Target, an SseB N-terminal domain-containing protein from Kitasatospora: MPGAELAERLVALHEGQIDSARVVLEFRRSAVLVPTRGGEPLAADLGGVQWLYAFTGEDALMRYAQAGELGPEVPYLTVYGWRLMDVAVPAMGVPAGVAVDVAGPAPFLLPPVRGVVPDAVAVDRG

Starting binder, a 117-residue nanobody: QVQLVESGGGLVQAGDSLRLSCAASGRISRTSPMGWFRQAPGKERERVASIWEAMNLTDYADSVKGRFTISRDNAKRTLYLQMNTLKPEDTAVYYCAAERYGRWEYWGQGTQVTVSS

Structure prediction before any mutation:
């Protein structure tokens, strides 16, 4: 199952057993599901940041789709987290991050800051 | 289909407080952001506050930080904006909005807030 180790790490983070740095590293090596519409990744807009959605598996994606009333079939891409952070986020052309497992019991944000996204597109200053 | 209806606007004096409500017809999921926007005469519409309950995030325009508070009551399917220490520059039509697919798709008709000096 794509993202199964990531899902376990998210639960552990939520329970205070590991820190977010471990989750960022695990995200980068994990295959995640990115829902699309019209061939483009879905995103949310909050706080001046575009948040790309990513899911640890089909159960997580379906939980989001049901909660958001997106219908029974949601197109998606399967990508490694590092491609999302290092390629997709910079290609957005605006401050962007990733929201993982939205509507789940252990959601997580990968914000557009140093150490998470490439420095060139991070919003914090050196 | 979601319909949003604002209420609670009115004429108040500078320094007063006011609470706006936004009632949703149908169920609004917490999977996407909701927000309050405002538009003063001759100006572009601007974001005032937004909330993404599923991710436990809120955000405020600098001009209202510390004075305004956004909140949501899922049981009543209502979004609130508590506006304290109102100033004449807060005078505007205030709109409730809900996001779909990364865009602010659903909008209310607006409620007028007028703050006299």
């Amino acid at each position: 199952m794509p993202g199964a180790e990531l899902a376990e790490r998210l639960v552990a983070l939520h329970e205070g057993q590991i820190d977010s740095a471990r989750v960022v590293l695990e995200f980068r090596r994990s295959a995640v599901l990115v829902p699309t519409r019209g061939g483009e990744p879905l995103a949310a807009d909050l706080g001046g940041v575009q948040w790309l959605y990513a899911f640890t598996g089909e159960d997580a994606l379906m939980r989001y789709a049901q909660a958001g009333e997106l219908g029974p079939e949601v197109p998606y891409l399967t990508v490694y987290g590092w491609r999302l952070m290092d390629v997709a986020v910079p290609a957005m052309g605006v401050p962007a991050g990733v929201a993982v497992d939205v509507a789940g019991p252990a959601p997580f944000l990968l914000p557009p800051v140093r150490g998470v996204v490439p420095d060139a597109v991070a919003v914090d200053r050196g | 289909q979601v319909q949003l209806v604002e209420s609670g606007g009115g004429l108040v004096q500078a320094g007063d407080s006011l609470r706006l409500s936004c009632a949703a017809s149908g169920r609004i999921s917490r999977t996407s952001p909701m927000g309050w926007f405002r538009q003063a005469p001759g100006k572009e519409r601007e974001r005032v506050a937004s909330i993404w309950e599923a991710m436990n995030l809120t955000d405020y325009a600098d001009s209202v930080k510390g004075r305004f508070t956004i909140s949501r009551d899922n049981a009543k399917r209502t979004l609130y904006l508590q506006m304290n220490t109102l100033k004449p520059e807060d005078t505007a039509v205030y709109y409730c909005a809900a996001e779909r697919y990364g865009r602010w798709e659903y909008w209310g008709q607006g409620t007028q807030v007028t703050v006299s000096s």

The site on the target includes a largely nonpolar stretch of strands (Ala44, Leu46, Trp51, Tyr53, Ala99, Phe108, Leu109), loop residues such as Val102 and Ala103, and a helix bearing Tyr64 and Ala67. Its charged residues are Arg37, Asp45 and Glu69. Numbering runs sequentially along each chain and follows no antibody scheme.

All complexes here are computed, and every binding outcome is a prediction drawn from them, not a measurement. Each step makes one change to the baseline, the best binder so far.

Step 1. After W52M in CDR2, the predicted affinity for the target is much lower. Binder Trp52 lies against target Ala44, Leu46, Trp51, Tyr53, Ala99 and Val102, whereas methionine only grazes Ala44, Leu46 and Tyr53. A thin, flexible chain apparently cannot cover the surface that the broad indole does. Trp52 stays.

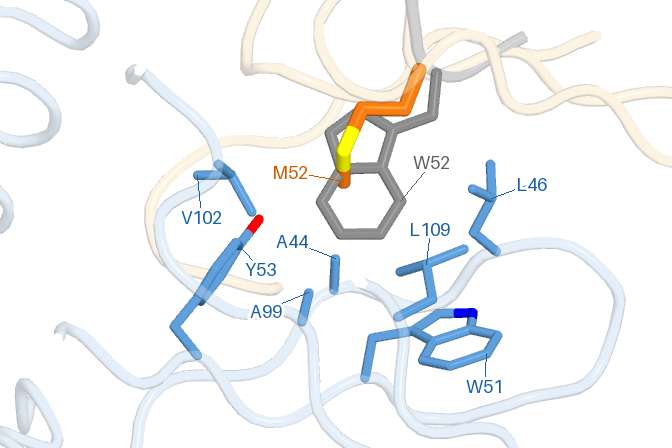
W52M among target Ala44, Leu46, Tyr53 and Val102, with the old side chain gray, the new one orange and target residues blue. In every panel, a dashed line is a polar contact in that particular model; the text counts only contacts that most of the models share.

Step 2. For this binder, E99K in CDR3 is predicted to hinder binding severely. Binder Glu99 contacts target Ala44 and Asp45 and hydrogen-bonds to the Asp45 backbone. Lysine would complement the aspartate's charge, yet the model cannot place this variant reliably. The backbone bond may matter more than the charge pairing, and Glu99 is kept.

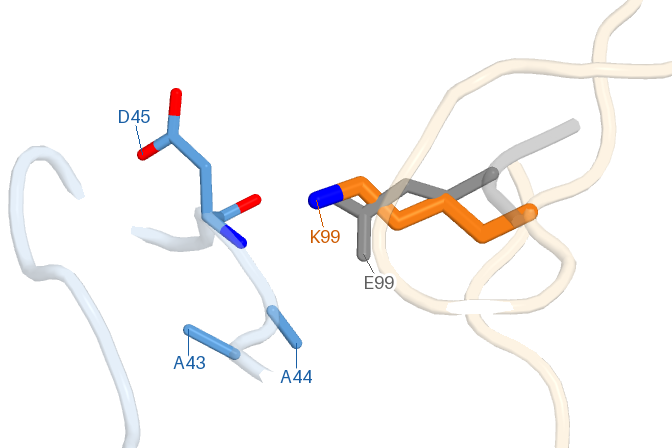
E99K beside target Ala43, Ala44 and Asp45.

Step 3. In the W52L variant, the binder's modelled hold on the target is far weaker. No dependable bound arrangement emerges, so there are no new contacts to read. Leucine is nonpolar but smaller than tryptophan, which suggests that hydrophobicity alone is insufficient here. The change is dropped.

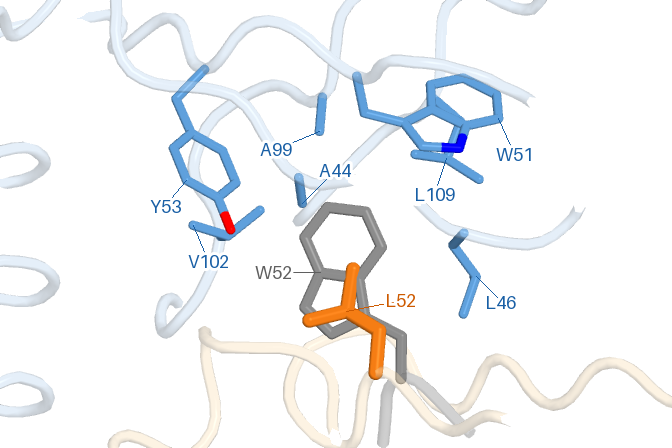
W52L with target Ala44, Leu46, Trp51 and Tyr53.

Step 4. Per the model, I51F in CDR2 probably does little to alter affinity for the target. Both side chains merely brush target Leu46, so the ring adds little to the interface. Elsewhere, binder Trp104 gains a hydrogen bond to target Asp45, while binder Tyr101 loses one to target Arg37. The baseline keeps Ile51.

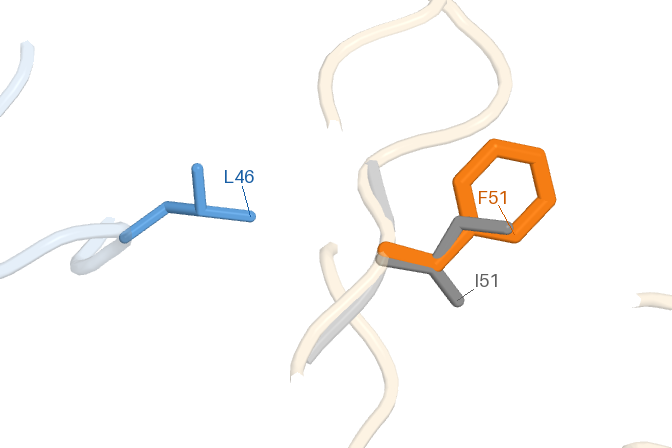
I51F near target Leu46.

Step 5. After E99Q, the computed affinity is about the same. Glutamine preserves the hydrogen bond to the backbone of target Asp45 and removes the negative charge beside it. Relieving that repulsion brings no clear gain, so shape and hydrogen bonding seem to count for more than charge. Glu99 remains.

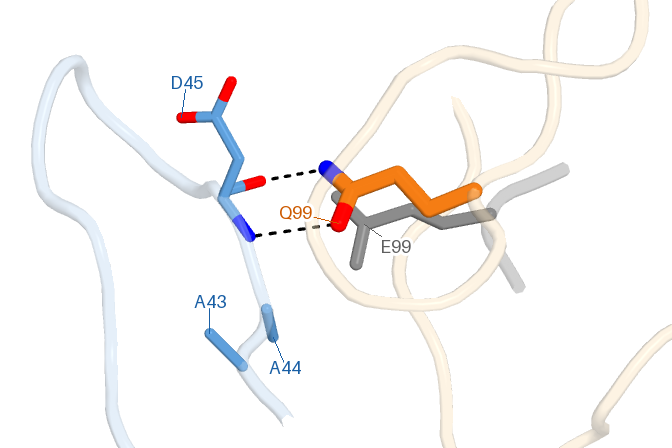
E99Q alongside target Ala43, Ala44 and Asp45.

Step 6. For this binder, L57W in CDR2 is expected to hinder binding. Tryptophan meets the same target residues as leucine, Leu46 and Leu109, so its bulk finds no new partner. Hydrogen bonds are both gained and lost in CDR3, perhaps because the larger ring shifts the binder, but the contacts do not settle the cause. Leu57 stays.

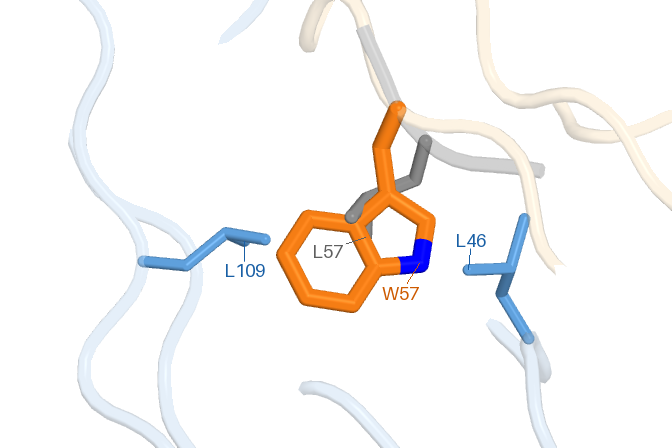
L57W with target Leu46 and Leu109.

Step 7. In the M55N variant, the binder's predicted hold is weaker. Met55, in CDR2, stretches across target Val102, Pro107, Phe108 and Leu109, and asparagine reaches only Val102. The shorter, polar side chain probably leaves much of this nonpolar patch uncovered. Met55 is retained.

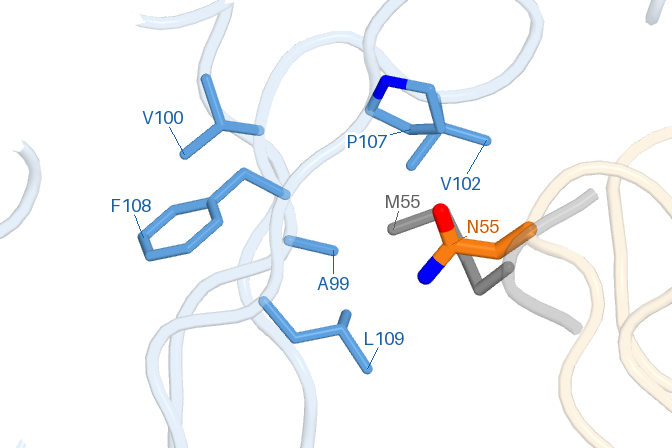
M55N with target Val102, Pro107, Phe108 and Leu109.

Step 8. Per the model, Y101F in CDR3 probably leaves affinity about where it was. Phenylalanine still rests against target Arg37 and Leu70, but lacks tyrosine's hydrogen bond to Arg37 and its contact with target Leu42. The hydroxyl looks dispensable in this setting. With nothing gained, Tyr101 stays.

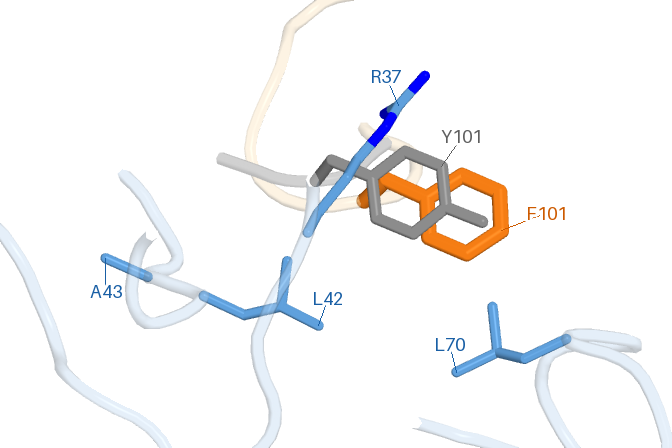
Y101F among target Arg37, Leu42 and Leu70.

Step 9. After S32V in CDR1, the modelled affinity is essentially unchanged. Serine only skims target Tyr53, and valine makes no consistent contact. The neighbouring binder Thr31 trades target Tyr64 for Val102 and Ala103, with no evident net benefit. The baseline keeps Ser32.

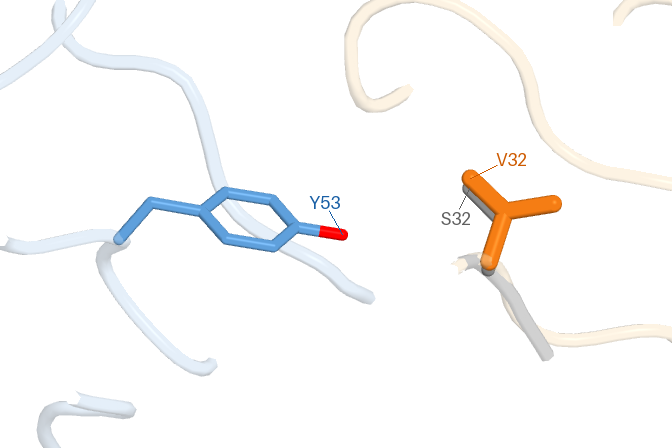
S32V near target Tyr53.

Step 10. For this binder, W52N greatly hinders predicted binding. As with leucine, the model finds no trustworthy placement. A small polar amide is presumably a poor match for the nonpolar surface around target Leu46 and Val102 that tryptophan covers. The change is discarded.

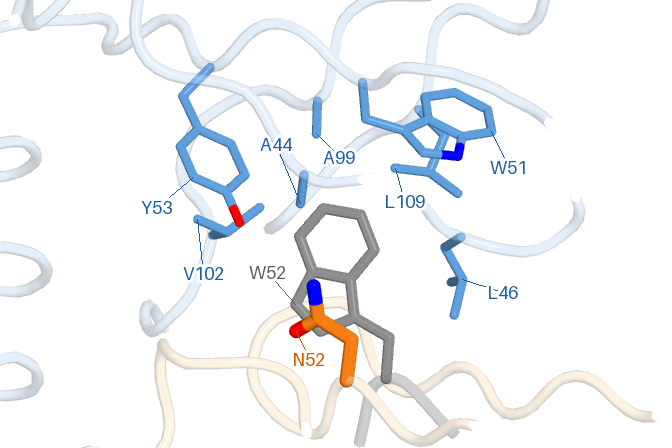
W52N with target Leu46, Trp51, Tyr53 and Val102.

Step 11. In the R100H variant, the binder's computed hold on the target is stronger. Arg100, in CDR3, puts a positive charge close to target Arg37. Histidine, mostly neutral, makes only glancing contact with target Arg37, Gly68, Glu69 and Leu70, so the gain plausibly comes from reduced repulsion.

The loop's other contacts also shift. Binder Tyr101 exchanges its earlier hydrogen bond to target Arg37 for one made through its own backbone, and adds one to the backbone of target Thr36. Binder Gly102 loses its backbone bond to target Ala43, and binder Arg103 now sits near Arg37. R100H is carried forward as the new baseline.

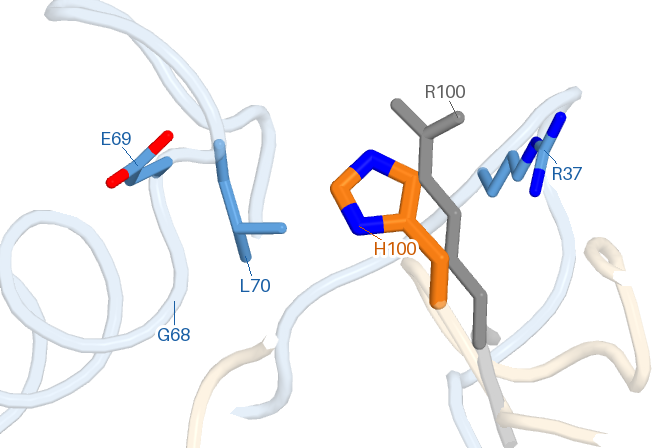
R100H with target Arg37, Gly68, Glu69 and Leu70.

Step 12. Per the model, G102Y in CDR3 probably lowers affinity sharply. Glycine hardly meets target Leu42 and Ala43, while tyrosine presses against Ala43. However, binder Ser29 and Tyr101 lose their hydrogen bonds to the backbones of target Ala67 and Thr36, and binder Ser50 loses contact with target Leu46. Such scattered losses suggest that the ring disturbs how the whole binder sits. Gly102 stays.

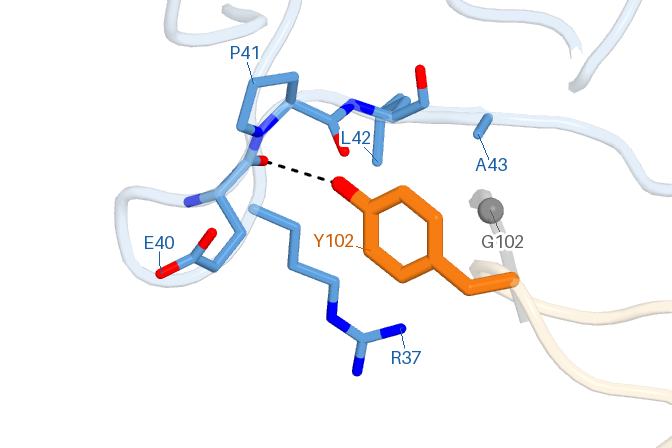
G102Y beside target Arg37, Leu42 and Ala43.

Step 13. After W52M, now made on the His100 baseline, the predicted affinity is again much lower. This time methionine does settle against target Leu46, Tyr53 and Val102, but it lacks tryptophan's packing with Ala44, Trp51 and Ala99. Partial coverage seems inadequate, and Trp52 remains.

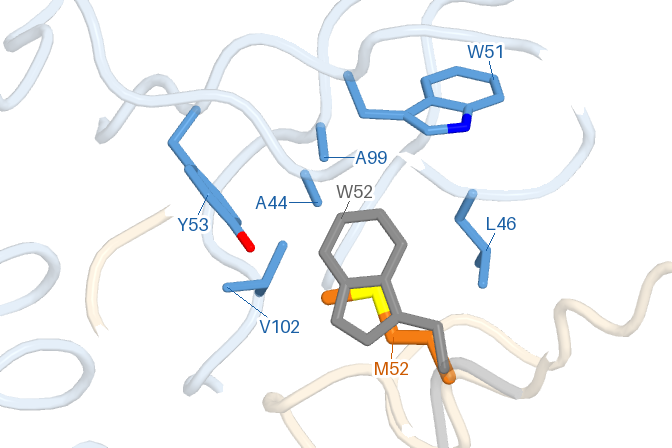
W52M with target Ala44, Leu46, Trp51, Tyr53, Ala99 and Val102.

Step 14. For this binder, T31Q in CDR1 is roughly binding-neutral in the model. Threonine touches Tyr64 and Ala67 on the target helix. Glutamine keeps Tyr64, gives up Ala67 and reaches target Ala103, hydrogen-bonding to its backbone. The gain and loss may cancel, and the change is not adopted.

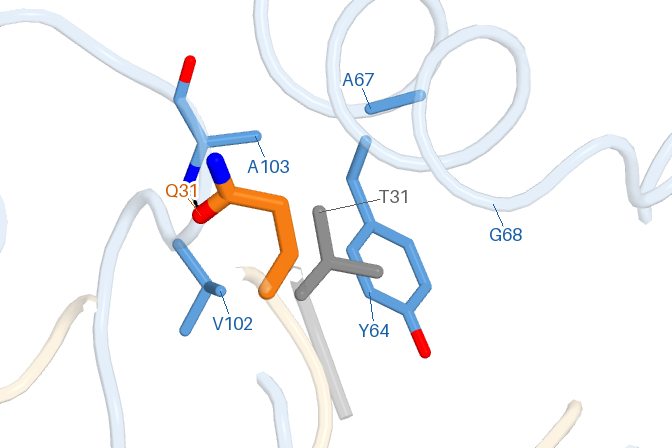
T31Q among target Tyr64, Ala67 and Ala103.

Step 15. In the E99Y variant, the binder's expected hold is far weaker. Tyrosine lies along target Ala44 and Asp45 and hydrogen-bonds to the backbone of target Ala43, but the bond to the Asp45 backbone is gone. Since glutamine kept that bond and was tolerated, its loss or the ring's bulk is the likely cost. Glu99 is kept.

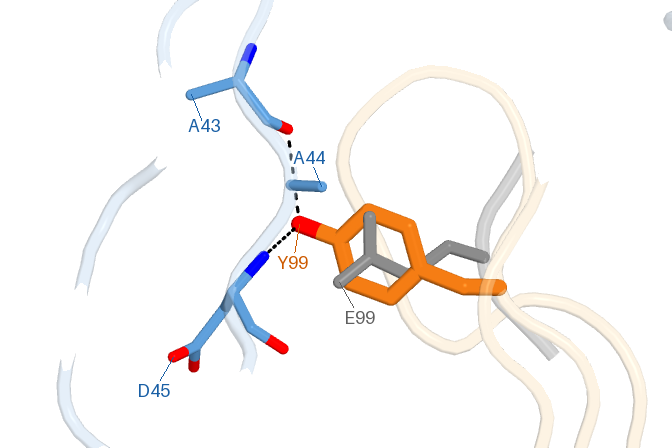
E99Y next to target Ala43, Ala44 and Asp45.

Step 16. Per the model, R103W in CDR3 probably lowers affinity. Binder Arg103 lies against target Arg37 despite their shared charge, whereas tryptophan scarcely reaches it. Binder Tyr101 also loses its bond to the backbone of target Thr36. The lost contacts appear to outweigh any relief from repulsion, and Arg103 stays.

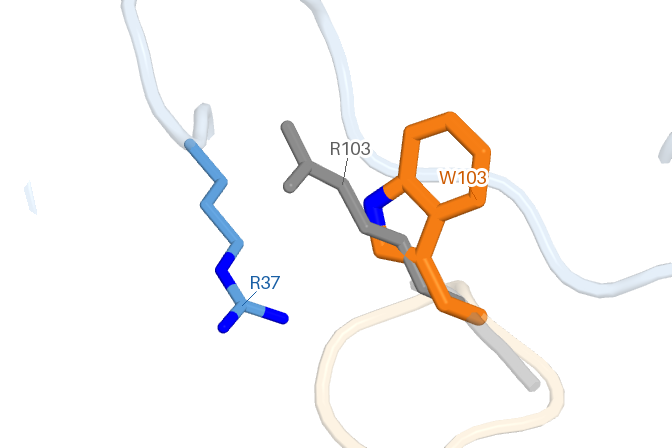
R103W near target Arg37.

Step 17. After T31V, the predicted affinity for the target is higher. Valine has nearly threonine's shape, with a methyl in place of the hydroxyl. It keeps target Tyr64 and Ala67 and adds Ala103, which glutamine reached only while losing Ala67. Binder His100 also gains a hydrogen bond to the backbone of target Gly68. A compact nonpolar side chain seems to suit these surroundings, and T31V joins the baseline.

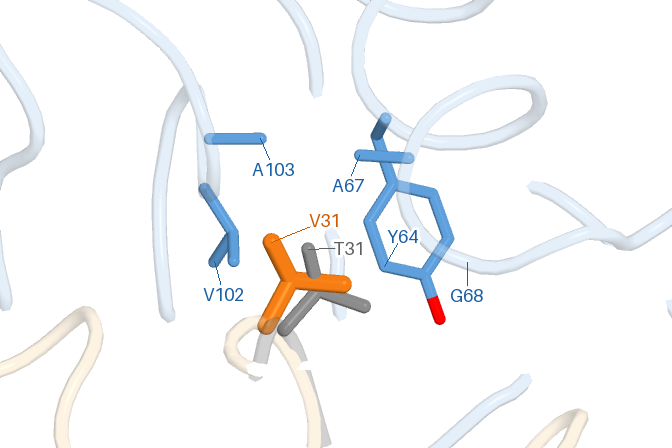
T31V among target Tyr64, Ala67, Gly68 and Ala103.

The best design overall carries T31V and R100H: QVQLVESGGGLVQAGDSLRLSCAASGRISRVSPMGWFRQAPGKERERVASIWEAMNLTDYADSVKGRFTISRDNAKRTLYLQMNTLKPEDTAVYYCAAEHYGRWEYWGQGTQVTVSS

It is predicted to bind far better than the starting nanobody, and its interface is modelled with confidence.

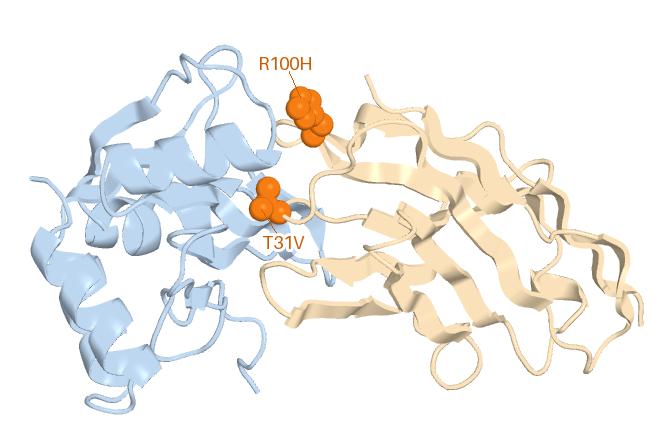
The whole final complex, with the target pale blue, the binder pale orange and the changed side chains, Val31 and His100, as orange spheres.

Against this target, the predictions favor a broad nonpolar face on CDR2. Binder Trp52 is central, with its large aromatic ring spread over the surface around target Leu46, Tyr53 and Val102. Beside it, they favor a long nonpolar methionine at 55 and leucine over a bulkier ring at 57. In CDR1, they favor a small hydrophobic residue at 31 that spans the target helix and Ala103.

In CDR3, the favored residues are glutamate or glutamine at 99 to bond with the target Asp45 backbone, histidine over arginine at 100, glycine over tyrosine at 102 and arginine over tryptophan at 103. Tyrosine and phenylalanine serve about equally at 101. The final model also has salt bridges from binder Arg27, Arg47 and Glu105 to target Glu69, Asp45 and Arg37 respectively, though no step tests them directly.

The predictions disfavor shrinking binder Trp52, putting a short polar residue at 55, adding bulk at 57 or 102, and placing lysine or tyrosine at 99. They support removing a like charge only selectively: it helps at 100, where the arginine offers no packing, but brings no gain at 99 or 103, where the charged residue also makes close contact with the target.